Mutating a helical minibinder against D-lyxose ketol-isomerase

The target is D-lyxose ketol-isomerase, an enzyme that interconverts aldose and ketose sugars, and the sequence here may be just one domain of it. The site of interest takes in the helical region at its N-terminus, a short strand and several loops, including the C-terminal tail. The binder is a 74-residue helical miniprotein.

Target sequence: MRGTEWREARDRVAEMFRKAGIALTPSELEKVEVADFGLGNLAVQGLQLVTYINTDRYCAKELALFPHQTCPEHLHPPVGGDPGKMETFRCRWGKVFLYVEGEPAASVQAAVPPGSEAYYTVFHEIVLTPGEQYTIPPGTKHWFQGGPEGAIVSEFSSTSRDEFDIFTDPKVERMPVIEFDD

Starting binder: NDDDDERDIVQQMQLTRYMERVLLEVFGLDPAPEIEEAAAEVMAAVEGMPIREARERIRSVLEELGEELAREQQ

Nothing here is measured: the structures are computed, and every outcome is inferred from them. Each design is built on the running best and compared with it. At first that is the starting binder, which has no reliable modelled position on the target.

1. R7M replaces an arginine in the binder's first helix, whose partners can't be assigned yet. The predicted consequence for complex formation is a loss. The variant has no trustworthy placement either, so contacts can't explain the result, and R7 stays.

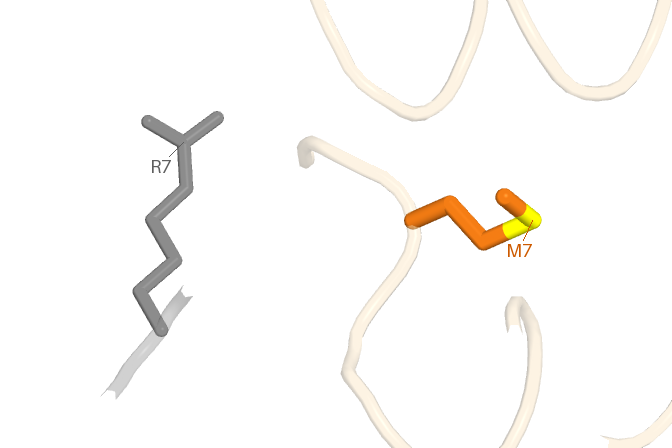
R7M, with the old binder laid onto the new pose and no target residue near enough to draw; close-ups show old side chains in gray, new ones in orange and target residues in blue. Here and below, any dashes link polar atoms that lie close in one sampled model; only those that persist from model to model count as bonds in the text.

2. M13Q+R52H+R55M makes a first-helix methionine polar and replaces two third-helix arginines, none with known contacts. For this variant, predicted affinity falls. The binder still doesn't settle on the target, and no single mutation can be blamed.

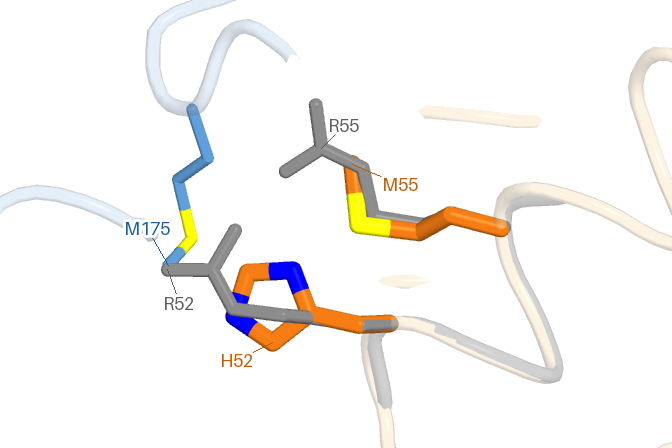
R52H and R55M near target M175, with the old binder laid onto the new pose.

3. E6K+R52Y+R55E reverses the charges at binder positions 6 and 55 and puts an aromatic ring at 52, again with no established contacts to start from. The predicted outcome is a loss of affinity. Without a dependable complex there is no structural explanation, and the starting binder remains the running best.

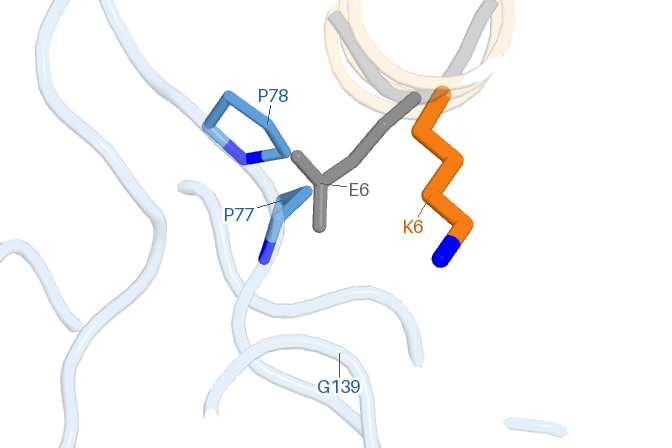
E6K near target P77, P78 and G139, with the old binder laid onto the new pose.

4. R21M swaps another first-helix arginine of unknown partners for a flexible, nonpolar side chain. Under R21M, predicted binding is better, and this becomes the running best. A defined complex appears, with M21 lying against target E163, F164 and M175. The phenylalanine and methionine make a greasy patch, which probably accepts methionine more readily than a charged group that must shed water to fit.

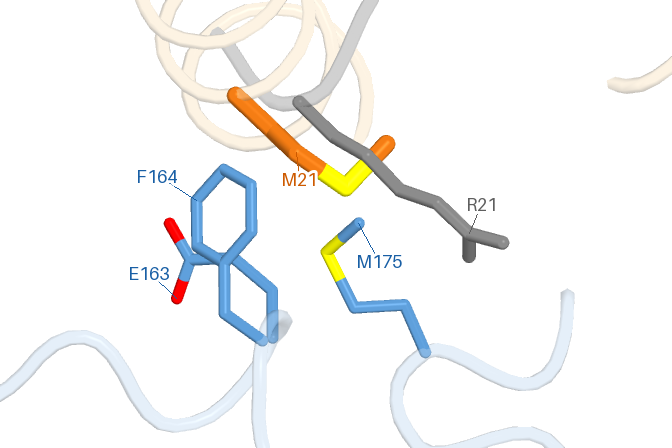
R21M with target E163, F164 and M175.

5. D5R reverses a charge near the binder's N-terminus, where the aspartate has no consistent target partner. Complex formation is predicted to gain, so the mutation is carried forward. R5 makes a salt bridge with target E30, and binder L29 picks up contact with target D82. The likely reason is that a long, positive side chain can reach an acid that aspartate could only repel.

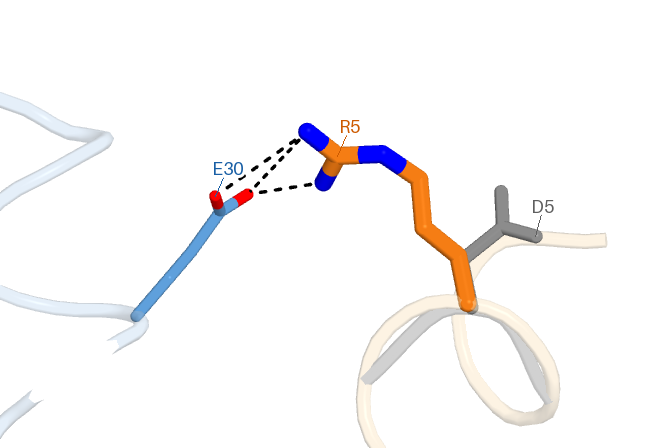
D5R with target E30.

6. R17K keeps a positive charge in the first helix. The arginine forms salt bridges with target E33 and E163, while sitting near the like charge of target R174. For the R17K variant, predicted affinity drops, and R17 is retained. Lysine holds on to E33, stays near R174 and touches target M175, but the E163 bridge is gone, as is binder Y18's contact with M175. Arginine's broad guanidinium group seems better able to span both acids than lysine's single amine.

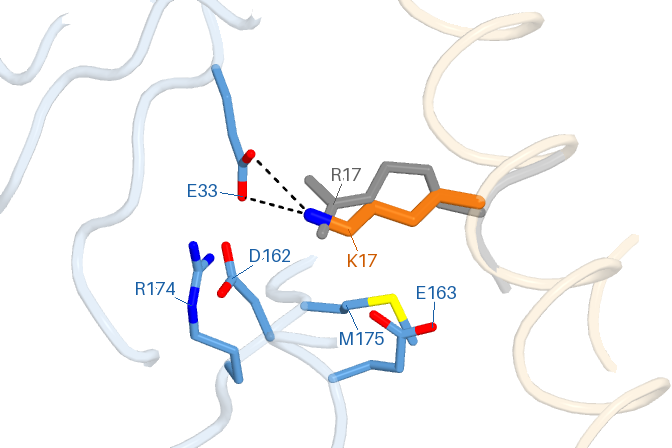
R17K with target E33, D162, E163, R174 and M175.

7. D3E+E6D+L24I makes conservative swaps along the first helix. Binder D3 only grazes target R7, binder E6 pairs with target R7 and R10, and binder L24 rests on target V79 and F164. The predicted outcome is a gain of affinity, and all three are kept. E3 still only brushes target R7. D6 preserves the salt bridges and adds contact with target W6 and F180. I24 keeps F164 but leaves V79, while binder L29 reaches target R161. The shorter acid may let the helix sit closer, but none of these mutations is tested alone, so the credit can't be assigned.

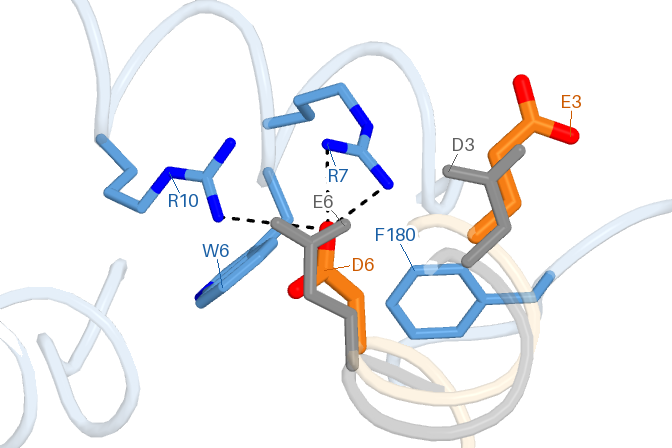
E6D and D3E with target W6, R7, R10 and F180.

8. V10L enlarges a binder residue that sits against the hydrophobic cluster of target W6, I178 and F180. With V10L, computed binding is better, giving a new running best. Leucine has the same partners, and binder I51 in the third helix gains contact with target E179. Leucine plausibly fills the space more fully, and it also favors a helix more than beta-branched valine does.

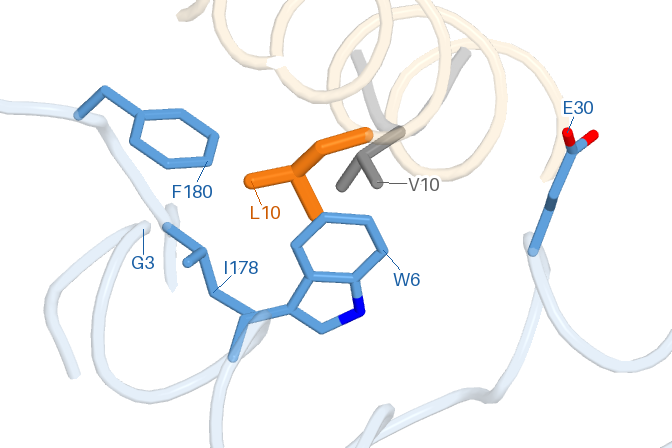
V10L with target G3, W6, E30, I178 and F180.

9. V61T introduces a hydroxyl in the third helix, at a binder position with no lasting target contact. The predicted consequence is a large loss, and V61 stays. The binder can no longer be placed with confidence. Interface contacts don't explain this. One possibility is that valine supports the binder's own core, where a polar group would be costly.

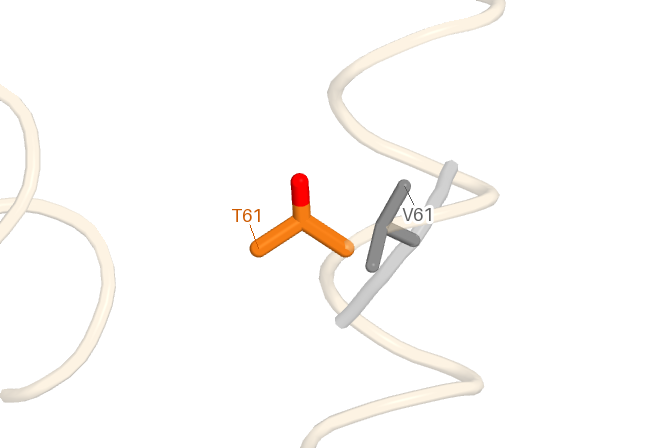
V61T, with the variant laid onto the earlier design's pose and no target residue near enough to draw.

10. L10I changes the shape of the binder side chain that meets target W6, I178 and F180, without changing its size. For this variant, modelled affinity falls, so leucine is kept. Isoleucine touches the same residues, but binder I51 loses target E179. Both beta-branched residues tried here, valine and isoleucine, trail leucine and lack that contact. This suggests that branching position or helix preference matters, beyond bulk alone.

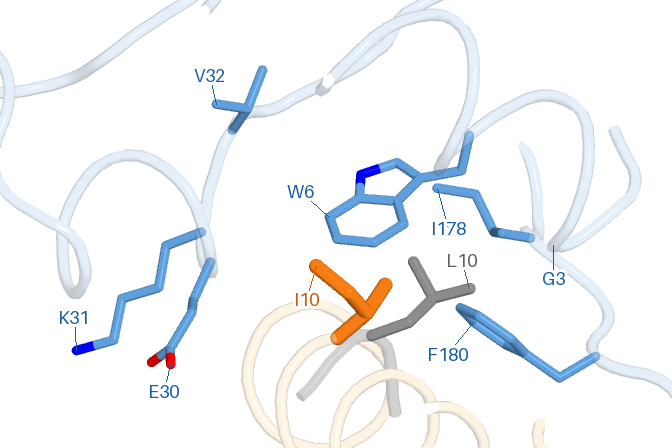
L10I with target G3, W6, E30, K31, V32, I178 and F180.

11. D6F+R17M+R55M turns charged binder residues hydrophobic. D6 bridges to target R7 and R10 and lies against W6 and F180, while R17 pairs with target E33 and E163. R55 hydrogen-bonds to the backbone of target M175 and leans on V177. The predicted outcome is a large loss of affinity, and the set is dropped. No reliable complex remains. The new side chains can't make those polar interactions, which is the likely cause, though each mutation's share is unknown.

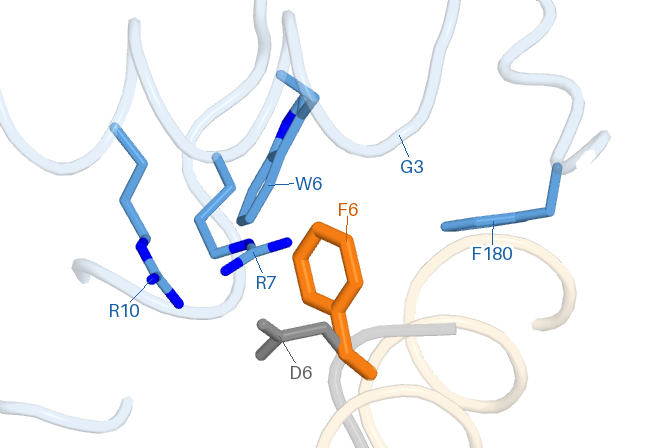
D6F with target G3, W6, R7, R10 and F180.

12. E25I puts a hydrophobic residue late in the binder's first helix, where glutamate lies against target F164. Under E25I, predicted binding is far worse, and E25 stays. Isoleucine still touches F164, but distant contacts disappear: binder Q14 no longer rests against target I178, I51 leaves target E179, and R55 leaves target V177. The branched side chain may shift the helix and loosen the hold on the tail. Evidently an aromatic neighbor doesn't guarantee that a greasier residue helps.

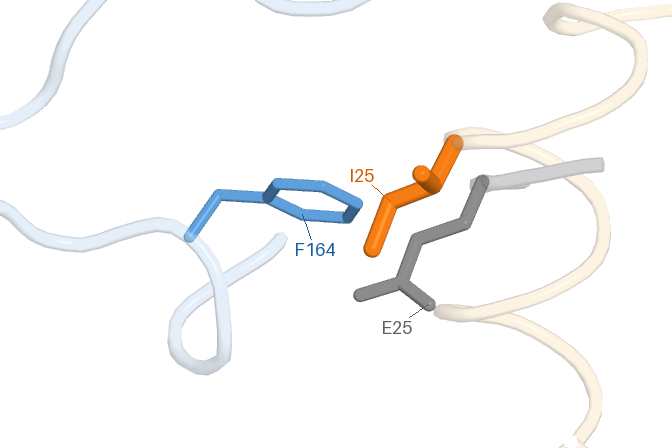
E25I with target F164.

13. M13S shortens a first-helix residue that lies against target K31. The modelled effect on complex formation is a large loss, so methionine is retained. The variant has no dependable position on the target. Methionine probably covers the nonpolar part of the lysine, which small, polar serine can't do. The earlier set containing M13Q also lost ground, though it doesn't isolate this position.

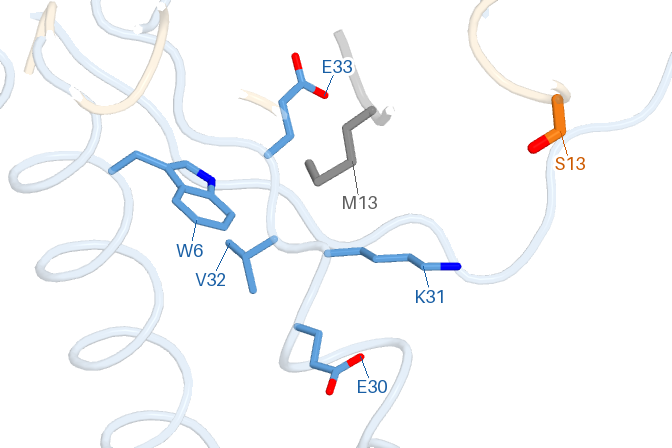
M13S with target W6, E30, K31, V32 and E33, the variant laid onto the earlier design's pose.

14. Q14E changes an amide to an acid of nearly the same shape. Binder Q14 rests against target I178 and hydrogen-bonds to its backbone. For the Q14E variant, predicted affinity falls sharply, and glutamine stays. A backbone hydrogen bond survives, but neither E14 nor binder L10 packs against I178, and binder I51 and R55 lose target E179 and V177, respectively. Binder Y18 gains target M175, while binder D4 ends up near the like charge of target D182. A carboxylate is probably costly to bury beside this tail, which is hydrophobic and already acidic.

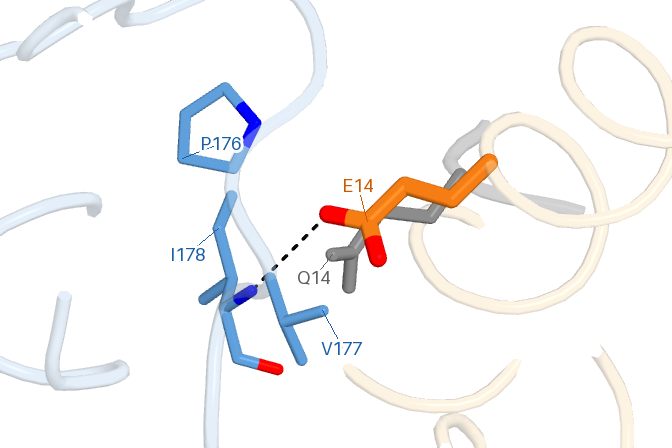
Q14E with target P176, V177 and I178.

15. D30H alters a binder loop residue that has no regular target contact. The predicted outcome is essentially no change in affinity, so the running best stands. H30 touches target D56, but this peripheral contact appears to add little.

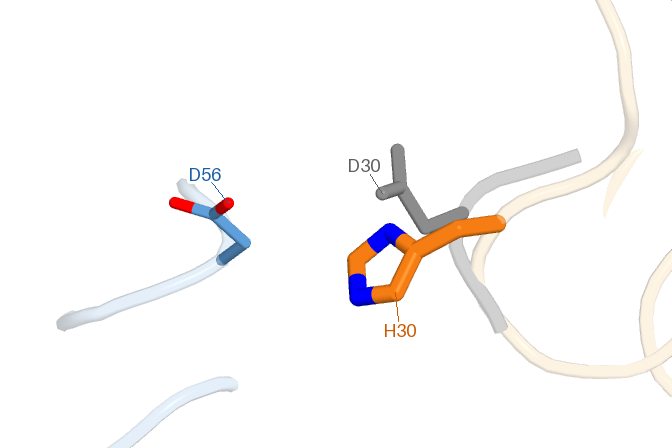
D30H with target D56.

The best design overall is the one from design 8, carrying D3E+D5R+E6D+V10L+R21M+L24I. Its predicted binding is far better than the starting binder's, and its interface is modelled with confidence.

Final binder: NDEDRDRDILQQMQLTRYMEMVLIEVFGLDPAPEIEEAAAEVMAAVEGMPIREARERIRSVLEELGEELAREQQ

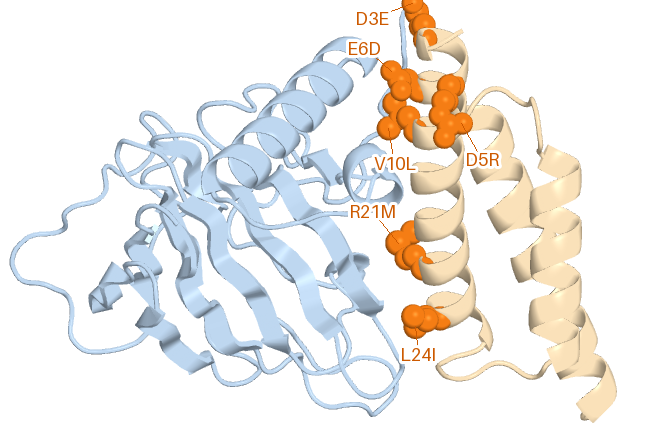
The final complex, with the target in pale blue, the binder in pale orange and side chains that differ from the start as orange spheres.

For this target, the predictions favor a long first helix with well-fitted nonpolar side chains: leucine at 10 against target W6, I178 and F180, methionine at 13 against target K31, and methionine at 21 against target F164 and M175. Binder I24 and E25 also meet F164. Around these they favor matched charges, with arginine at 5 for target E30, an acid at 6 for target R7 and R10, and arginine at 17 for target E33 and E163.

The target's tail is held by neutral Q14 at I178, and by binder R7 at F180 and D182. From the third helix, I51, R52 and R55 all lie against target V177, with R52 pairing with E179 and R55 bonding to the M175 backbone, although none of those three is tested alone.

The predictions disfavor beta-branched residues at 10, isoleucine at 25, serine at 13, an acid at 14, lysine at 17, and stripping the charges from 6, 17 and 55 together. They also favor keeping valine at 61, even though it has no steady contact with the target.